# Mutating a minibinder against a DinB-like domain-containing protein

The target is a DinB-like domain-containing protein from Chloroflexota.

Target sequence: MNTFLQQHGEVYHETQVMREQLMDILSDSDLAFTPGGSNPTLGEICKEMGEVEYAYIGSLKLLKMDWSYRNPEAGLAGSVAQLKAWYSKLDEQLKVTMEGLTDEDLTKMIDRGWSLPVATQLHIYREALLIYAGKIAVYVKTMGKTMPPQMQSWIG

Starting minibinder sequence: MISEEELKERVRRQLIEEFGLSPEEAERALEFLELMGFFDPRDPNTAIVPEGYIFLLKDENGNVLDAVLLKRDEPDFEKKLDEYYKKYSPLF

In silico complex, binder last:
Amino acid sequence: MNTFLQQHGEVYHETQVMREQLMDILSDSDLAFTPGGSNPTLGEICKEMGEVEYAYIGSLKLLKMDWSYRNPEAGLAGSVAQLKAWYSKLDEQLKVTMEGLTDEDLTKMIDRGWSLPVATQLHIYREALLIYAGKIAVYVKTMGKTMPPQMQSWIG
Amino acid sequence: MISEEELKERVRRQLIEEFGLSPEEAERALEFLELMGFFDPRDPNTAIVPEGYIFLLKDENGNVLDAVLLKRDEPDFEKKLDEYYKKYSPLF
């Protein structure tokens, strides 16, 4: 187990749990919800979250960040079952990637338009999950749904 | 029908020759592609790396017949990308 996982693995897992618990309370019809204006649907946000995770996994393996990936699966943004299946794959792929990093790997530099260590990139992905949790909390409250437990505890 | 090993070697060569990757960069890309299931016959027939897109030509049973690369700096990239998605990923 590398030093990043030794020091931060628990909080990283607790951060990831929010998306898992969210999927457990949603229906397909909930994914069509938007609070209005130019805001995306909840399903569009959920699809973006998976595409972001794909991009981060790629950056850890390739040492370069690319944002152009879009999941071409039809109906994905409207299906809780499809999103859950995809997230399960992504989370396993991320887990394998993170567990395979040596302490030397944590210091390697990733080019994302500016350069930073792998360890910093891992922190930034967790920050992205928190930002999504903040956005989604507004959707969940506006829909009148009960907040998932971890999200309620950390985001409110 | 191309074996998984033969497909990986073709893609490695294409990454170096067409995308201009170093051998080390190509190996990282292959590890990423393998991790993300690119070589799995049940799943996805398109992959993206910073240098461009990789499409698989598959038969109706999911067997891989070939791999086609589209470089990100290709003239008319956006038009060609749309054409490649229609040709190699008809479900999209």
């Amino acid at each position: 187990m590398n030093t990043f996982l030794q020091q931060h693995g628990e909080v990283y897992h607790e951060t990831q749990v929010m998306r898992e618990q969210l999927m457990d309370i949603l229906s397909d019809s909930d994914l069509a919800f938007t609070p209005g204006g130019s805001n995306p649907t909840l399903g569009e946000i959920c699809k973006e979250m998976g595409e972001v995770e794909y991009a981060y996994i790629g950056s850890l393996k390739l040492l370069k960040m690319d944002w152009s990936y879009r999941n071409p699966e039809a109906g994905l943004a409207g299906s809780v079952a499809q999103l859950k299946a995809w997230y399960s794959k992504l989370d396993e792929q991320l887990k394998v990637t993170m567990e395979g990093l040596t302490d030397e790997d944590l210091t390697k530099m990733i080019d994302r338009g500016w350069s930073l260590p792998v360890a910093t990139q891992l922190h930034i992905y967790r920050e992205a999950l928190l930002i999504y949790a903040g956005k989604i909390a507004v959707y969940v409250k506006t829909m009148g749904k009960t907040m998932p437990p971890q999200m309620q505890s950390w985001i409110g | 029908m191309i074996s998984e090993e033969e497909l990986k070697e073709r893609v490695r060569r294409q990454l170096i020759e067409e995308f201009g990757l170093s051998p080390e960069e190509a190996e990282r890309a292959l590890e990423f592609l393998e991790l993300m299931g690119f070589f799995d016959p049940r799943d996805p027939n398109t992959a993206i790396v910073p240098e461009g897109y990789i499409f698989l030509l598959k038969d109706e049973n999911g067997n891989v017949l070939d791999a086609v690369l589209l470089k990100r700096d290709e003239p008319d990239f956006e038009k060609k990308l749309d054409e490649y998605y229609k040709k190699y990923s008809p479900l999209f």

All structures and effects described here come from computational prediction rather than measurement, and real binding may differ.

## Gln14Arg, Tyr53Gln, Ala67Val and Leu91Arg

The first candidate makes four mutations in the binder, Gln14Arg, Tyr53Gln, Ala67Val and Leu91Arg, and its predicted affinity is much higher than that of the starting design. Tyr53, on the second strand, only grazes the target's Ser68, and none of the new side chains makes a lasting contact with the target. These contacts do not explain the gain, and no single mutation can be credited. All four carry forward, making this candidate the current lead.

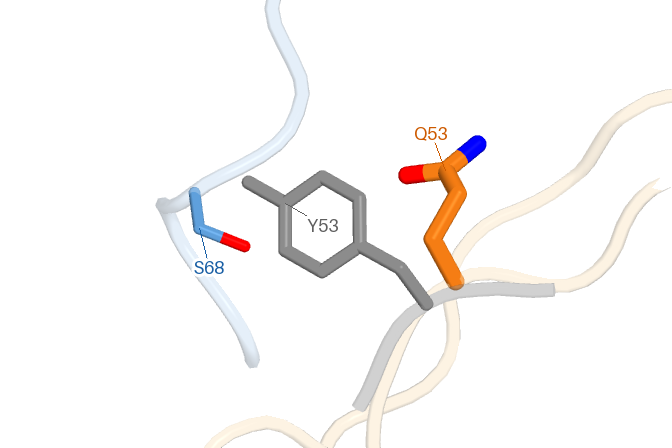
Tyr53Gln beside the target's Ser68, with the old side chain in gray, the new one in orange and target residues in blue. Each close-up shows one of several predicted models, with close polar atoms joined by dashes; a bond that most other predictions lack is treated as absent in the text.

## Ala29Lys and Arg72Gln

Together, Ala29Lys and Arg72Gln are predicted to weaken binding greatly, and the complex can no longer be modelled reliably. In the current lead, the binder's loop residue Arg72 forms a salt bridge with the target's Asp66 and a hydrogen bond with its Ser68. Neutral glutamine cannot supply that charge pair. Alternatively, a long lysine may fit poorly on helix 2 where Ala29 brushes the target's Leu62. Neither mutation is kept.

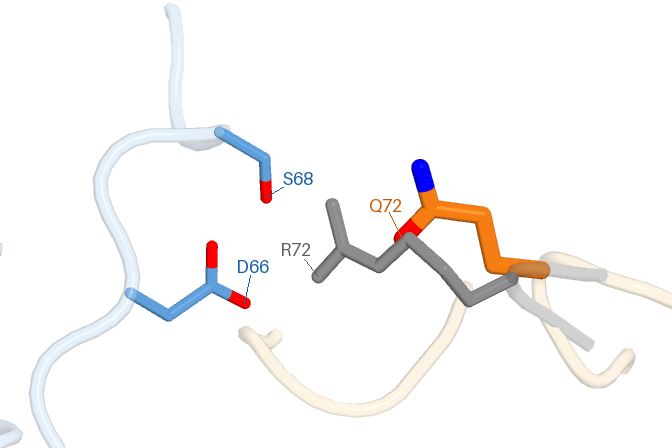
Arg72Gln with the target's Asp66 and Ser68.

## Arg28Glu

On its own, Arg28Glu is predicted to be strongly deleterious, leaving no dependable binding pose. Arg28, on the binder's helix 2, lies against the target's Leu62 and Leu63, close to its positively charged Lys108. Reversing the charge should relieve repulsion, but glutamate also has a shorter hydrocarbon stem to lay against the leucines. That packing may matter more than the charge, and Arg28 stays.

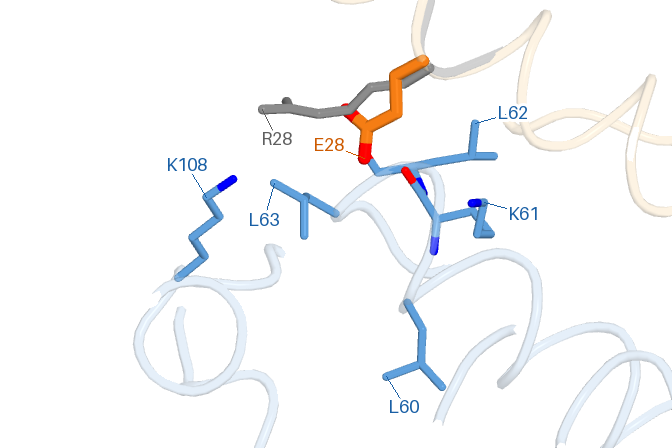
Arg28Glu, superimposed on the current lead's pose, with target residues Leu60 to Leu63 and Lys108.

## Asp73Leu and Phe92Ser

Predicted affinity is much lower with Asp73Leu and Phe92Ser, and the binder's placement becomes uncertain. Its terminal Phe92 rests on the target's Pro72 and Glu73, a surface that a small, polar serine would cover poorly. The binder's Asp73 makes no persistent target contact, although leucine could disturb its loop. Either change may be responsible, and both are dropped.

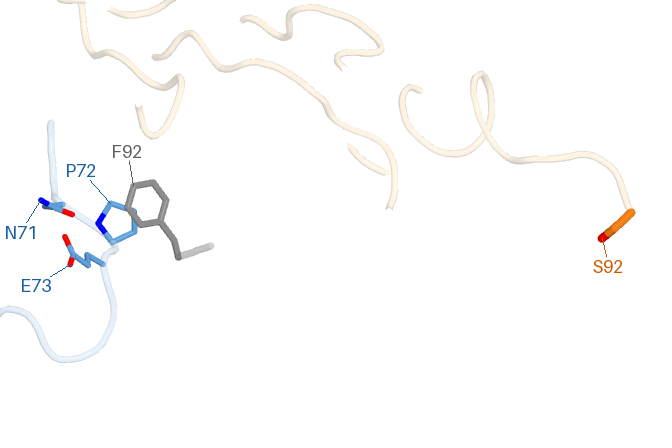
Phe92Ser, overlaid on the current lead's pose, near the target's Asn71, Pro72 and Glu73.

## Leu21Thr, Glu31Met, Leu35Ile and Asp43Glu

Combining Leu21Thr, Glu31Met, Leu35Ile and Asp43Glu is predicted to weaken binding sharply, with no convincing complex. On the binder's helix 2, Glu31 pairs with the target's Lys61, while Leu35 nestles against Lys61, Gln93 and Val96. Methionine removes the charge, and isoleucine's branch near the backbone may spoil the fit. In the binder's loops, Asp43Glu lengthens the partner of the target's Lys89, and Leu21Thr alters a marginal contact with its Lys64. The effects cannot be separated, and the current lead stands.

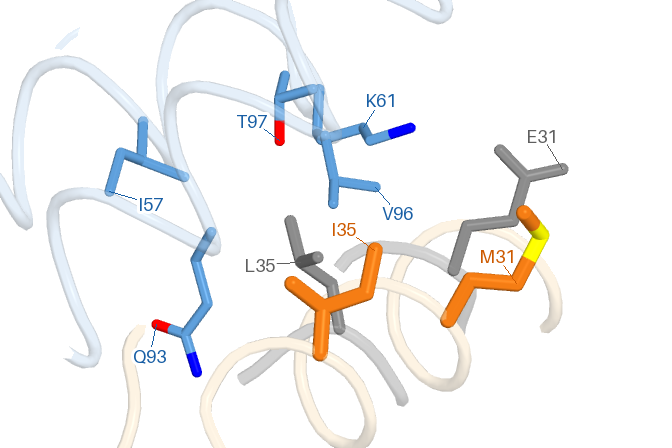
Leu35Ile and Glu31Met with the target's Ile57, Lys61, Gln93, Val96 and Thr97.

## Arg28Glu and Phe92His

Pairing Arg28Glu with Phe92His is predicted to be highly deleterious. Glu28 only skims the target's Leu62, consistent with a need for arginine's longer stem, and His92 loses phenylalanine's hold on the target's Pro72 and Glu73. The binder's Glu25 and Glu31 also lose their salt bridges to Lys64 and Lys61. New contacts with the target's Arg70 and Pro72 apparently do not compensate, so the pair is discarded.

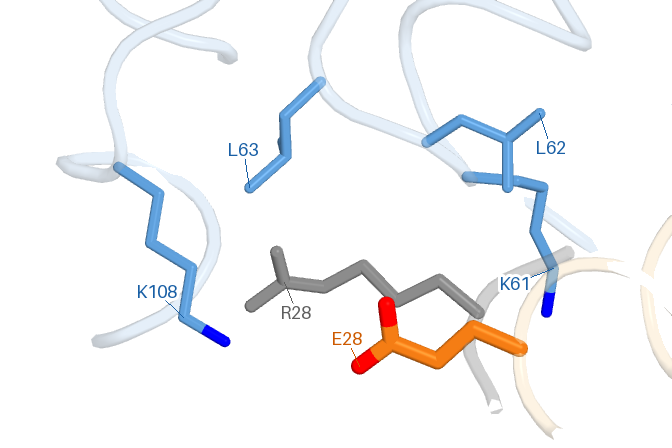
Arg28Glu beside the target's Lys61, Leu62, Leu63 and Lys108.

## Met36Asn, Val49Gly, Glu51Tyr and Phe92His

The candidate with Met36Asn, Val49Gly, Glu51Tyr and Phe92His has lower predicted affinity. Met36, on helix 2, covers the target's Tyr54, Ile57 and Gln93, whereas asparagine offers only a hydrogen bond to Gln93. Gly49 loosens valine's contact with the target's Leu62, Tyr51 leans on Lys64 in place of a salt bridge, and His92 disengages. Lost nonpolar packing is a plausible common cause. None of the four is retained.

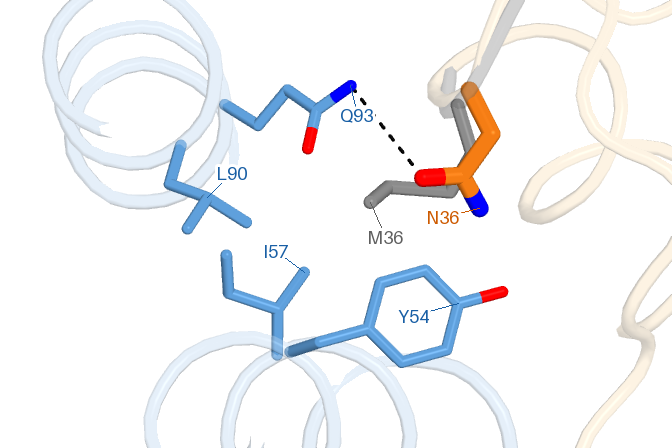
Met36Asn with the target's Tyr54, Ile57, Leu90 and Gln93.

## Glu51Ala

The single mutation Glu51Ala is predicted to strengthen binding. This binder loop position gives up its salt bridge to the target's Lys64, and the binder's Glu25 loses its own. Meanwhile, on the first strand, Thr46 gains contact with the target's Tyr69, and Ile48 with its Leu62 and Asp66. Exposed salt bridges often contribute little because water competes for the charges, and releasing these may let the strand settle more closely. This candidate becomes the current lead.

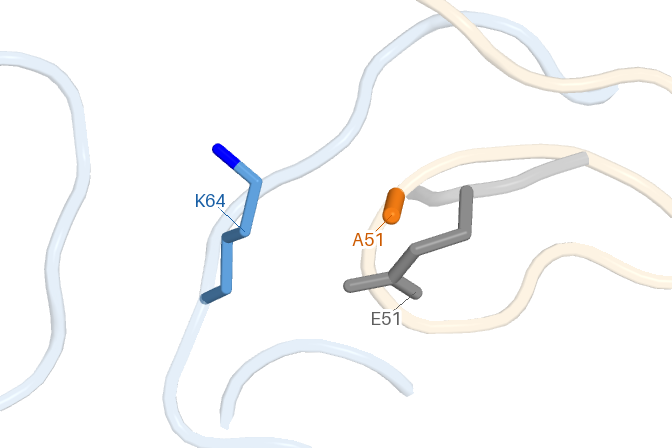
Glu51Ala and the target's Lys64.

## Phe32Met and Met36Ala

Phe32Met with Met36Ala is predicted to weaken binding substantially. Phe32, on helix 2, spreads its ring across the target's Tyr54, Ile57, Gly58, Lys61 and Leu62. Methionine keeps most of this but misses Leu62, while Ala36 no longer reaches Ile57 or Gln93. The binder shifts, losing the backbone hydrogen bond from its Leu35 to Gln93 and the salt bridge from its Asp43 to Lys89. Bulky side chains probably hold the helix in register here, and both originals stay.

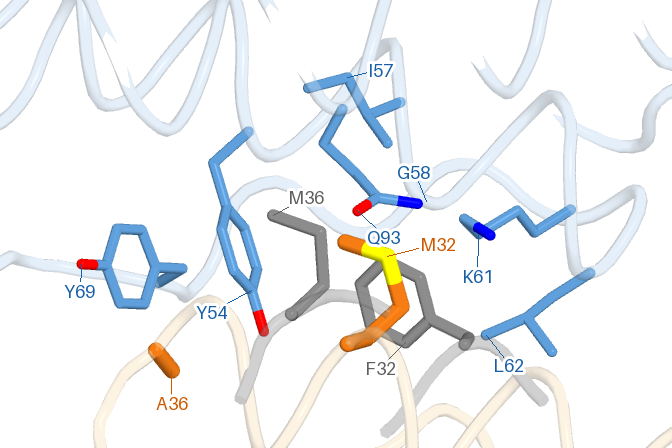
Phe32Met and Met36Ala with the target's Tyr54, Ile57, Gly58, Lys61, Leu62, Tyr69 and Gln93.

## Glu31Gln and Ile48His

With Glu31Gln and Ile48His, predicted affinity falls far below that of the current lead. Uncharged Gln31 loses the salt bridge to the target's Lys61. His48 keeps the strand's backbone hydrogen bond to the target's Tyr54 and adds hydrogen bonds to Asp66 and Ser68, but gives up isoleucine's contact with Leu62. The binder's Thr46 and Tyr85 also let go of Tyr69 and Arg70, respectively. The new polar contacts seem a poor exchange, and the candidate is set aside.

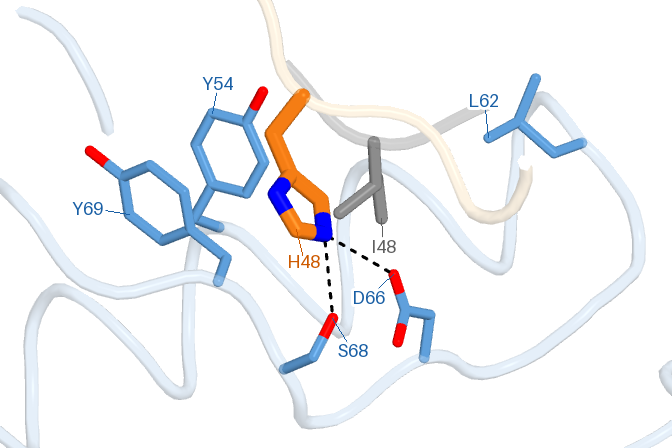
Ile48His among the target's Tyr54, Leu62, Asp66, Ser68 and Tyr69.

## Val49Gly

Val49Gly alone is predicted to be strongly deleterious. Both residues make only glancing contact with the target's Leu62 and Asp66, but the neighboring binder residues change: Ile48 loses its packing and backbone hydrogen bond with Tyr54, and Thr46 leaves Tyr69. Valine restricts the backbone far more than glycine does, so it probably helps position the adjoining strand. Val49 is kept.

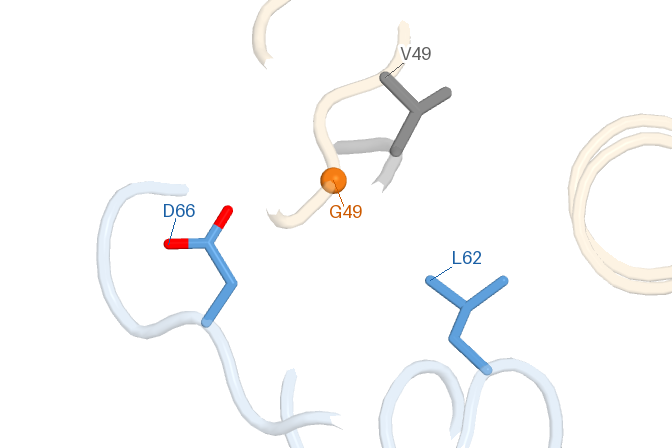
Val49Gly near the target's Leu62 and Asp66.

## Phe32Ala, Leu35Tyr, Met36Lys and Ile48Trp

Predicted affinity drops steeply with Phe32Ala, Leu35Tyr, Met36Lys and Ile48Trp, and no trustworthy pose emerges. Alanine removes the ring that spans the target's helix from Tyr54 to Leu62, and lysine brings a charge to the nonpolar surface of Tyr54 and Ile57. Tyrosine and tryptophan may be too large for the spaces that the binder's Leu35 and Ile48 fill. Any of these could be damaging, and none is adopted.

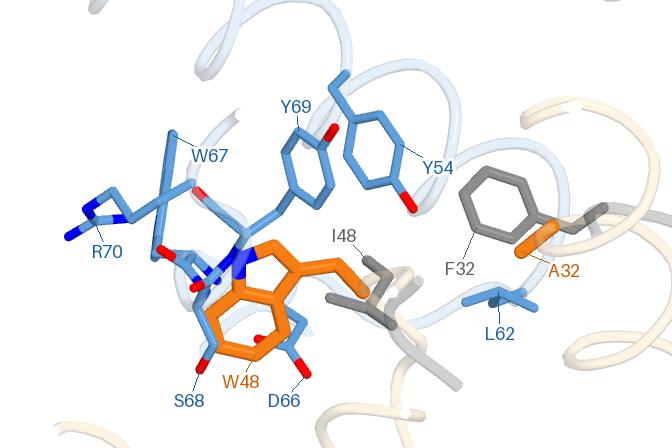
Ile48Trp and Phe32Ala, superimposed on the current lead's pose, with the target's Tyr54, Leu62 and Asp66 to Arg70.

## Leu35Gly and Leu81Gln

Leu35Gly and Leu81Gln together are predicted to weaken binding severely, leaving the pose unresolved. Glycine removes the side chain that meets the target's Lys61, Gln93 and Val96, and it tends to destabilize helices. Leu81, on the binder's helix 3, has only slight contact with the target's Ser68, although a polar replacement could affect the binder's own fold. Both leucines remain.

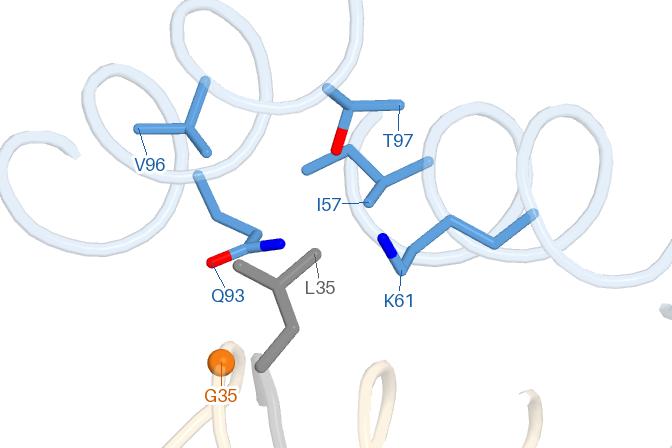
Leu35Gly with the target's Ile57, Lys61, Gln93, Val96 and Thr97.

## Phe32Ala and Pro90Leu

The combination of Phe32Ala and Pro90Leu is predicted to be highly deleterious, and again the binder cannot be placed reliably. Its loop residue Pro90 lies against the target's Pro72, a small contact beside the broad patch that Phe32 covers. Loss of the aromatic ring is the likelier cause, though it is not tested alone. The current lead is unchanged.

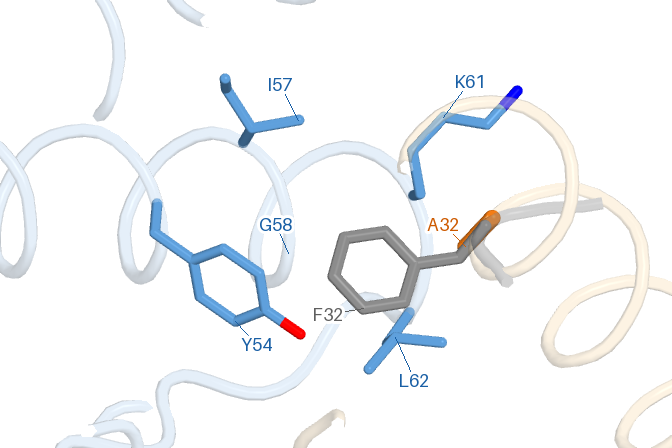
Phe32Ala, overlaid on the current lead's pose, with the target's Tyr54, Ile57, Gly58, Lys61 and Leu62.

## Leu81Ile and Tyr85Phe

Leu81Ile and Tyr85Phe, both on helix 3, give much lower predicted affinity. Tyr85 hydrogen-bonds to the backbone of the target's Arg70 and lies against Arg70 and Pro72. Phenylalanine, lacking the hydroxyl, retains only Pro72. Ile81 loses a faint contact with the target's Ser68, and the binder's Thr46 moves from Tyr69 to Pro72. The missing hydrogen bond is a plausible cause, although isoleucine may contribute. Neither change carries forward.

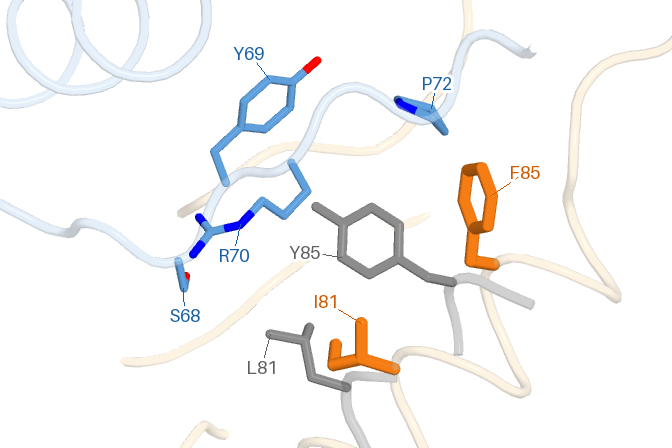
Tyr85Phe and Leu81Ile with the target's Ser68, Tyr69, Arg70 and Pro72.

## Pro44Asn and Pro90Lys

Pro44Asn together with Pro90Lys is predicted to be beneficial. Both positions lie in binder loops. Pro44 only brushes the target's Tyr69, whereas Asn44 settles against its Pro72, and the binder's Thr46 joins it there. Lys90 gives up the contact that proline made with that same residue. Replacing rigid prolines may let the binder fit this target loop better, but the credit cannot be divided. Both mutations enter the current lead.

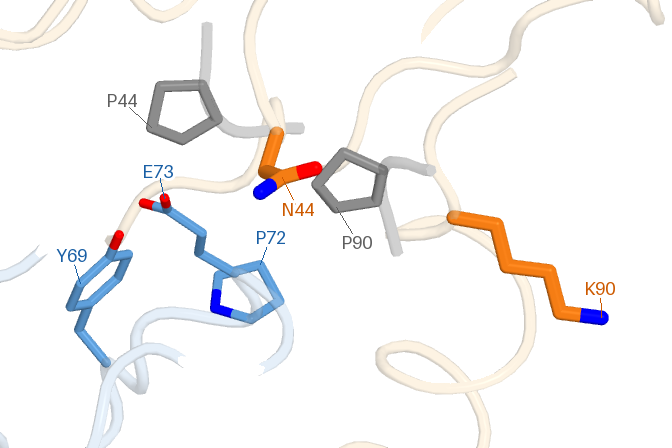
Pro44Asn and Pro90Lys near the target's Tyr69, Pro72 and Glu73.

## Glu31Pro and Leu35Ile

Glu31Pro with Leu35Ile is predicted to weaken binding greatly and yields no credible pose. Proline removes the salt bridge to the target's Lys61 and, lacking a backbone amide hydrogen, is likely to distort helix 2. One turn away, isoleucine may not reproduce leucine's fit against the target's Gln93 and Val96. Both mutations are rejected.

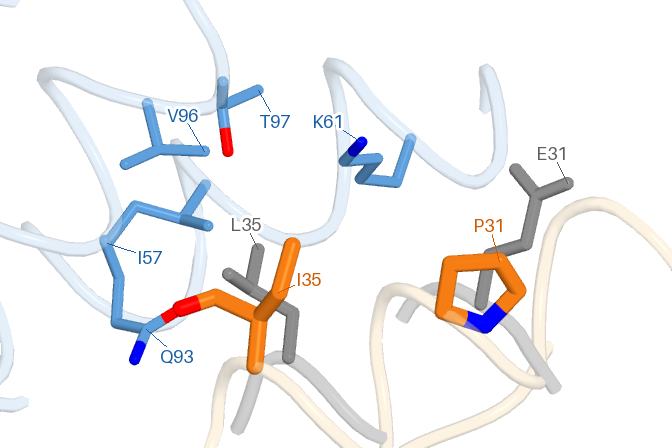
Leu35Ile and Glu31Pro beside the target's Ile57, Lys61, Gln93, Val96 and Thr97.

## Met36Asn, Val49Ser, Gln53Tyr and Tyr85Leu

Predicted affinity is far lower with Met36Asn, Val49Ser, Gln53Tyr and Tyr85Leu, and the modelled pose is unreliable. Asparagine is a poor match for the target's Tyr54 and Ile57, serine may loosen the loop that Val49 supports, and leucine cannot make tyrosine's hydrogen bond to the target's Arg70. Gln53Tyr restores the starting residue near the target's Ser68, with no separable effect. The current lead is retained.

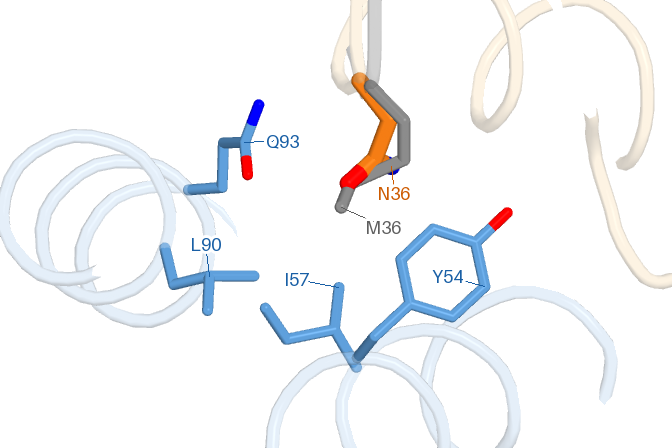
Met36Asn, superimposed on the current lead's pose, with the target's Tyr54, Ile57, Leu90 and Gln93.

## The final design

The best design overall carries Gln14Arg, Pro44Asn, Glu51Ala, Tyr53Gln, Ala67Val, Pro90Lys and Leu91Arg. Its interface is modelled with confidence, and its predicted affinity is much higher than that of the starting design.

Final sequence: MISEEELKERVRRRLIEEFGLSPEEAERALEFLELMGFFDPRDNNTAIVPAGQIFLLKDENGNVLDVVLLKRDEPDFEKKLDEYYKKYSKRF

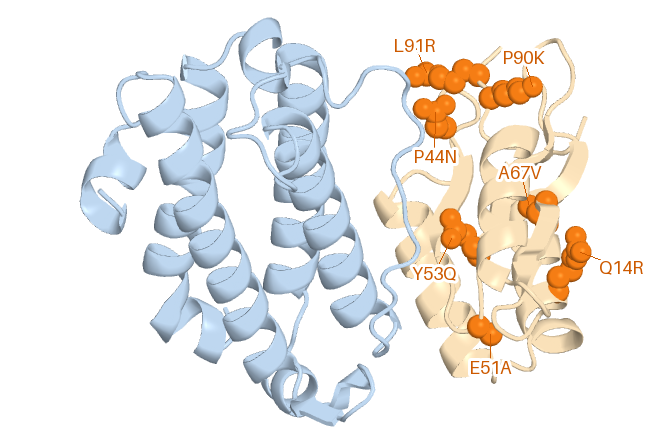
The final complex, with the target in pale blue, the binder in pale orange and side chains that differ from the start as orange spheres.

## What the predictions favor for this target

The predictions favor a well-fitted nonpolar face on the binder's helix 2. An aromatic Phe32 covers the target's helix around Gly58, Leu35 reaches Gln93 and Val96, and a long, uncharged Met36 lies over Tyr54 and Ile57. Beside them, Ile48 contacts the target's Tyr54, Leu62, Asp66 and Tyr69, apparently supported by Val49, and Arg28 lays its long stem against Leu63.

Around this core, the favored design places acidic binder residues at 31 and 43, opposite the target's Lys61 and Lys89, and a basic one at 72, opposite Asp66. The binder's Tyr85 offers a hydroxyl to the backbone of Arg70, while Asn44, Thr46 and Ser89 gather around the target's Pro72. Many of these preferences are inferred from combined mutations, so their individual weights remain uncertain.

The predictions disfavor glutamate at binder position 28 and glycine at 49, each tested alone. They also argue against shrinking the nonpolar core, making it polar, or placing glycine or proline in helix 2. Extra polar contacts are no guarantee of improvement: at binder position 51, a small alanine is favored over a glutamate that pairs with the target's Lys64.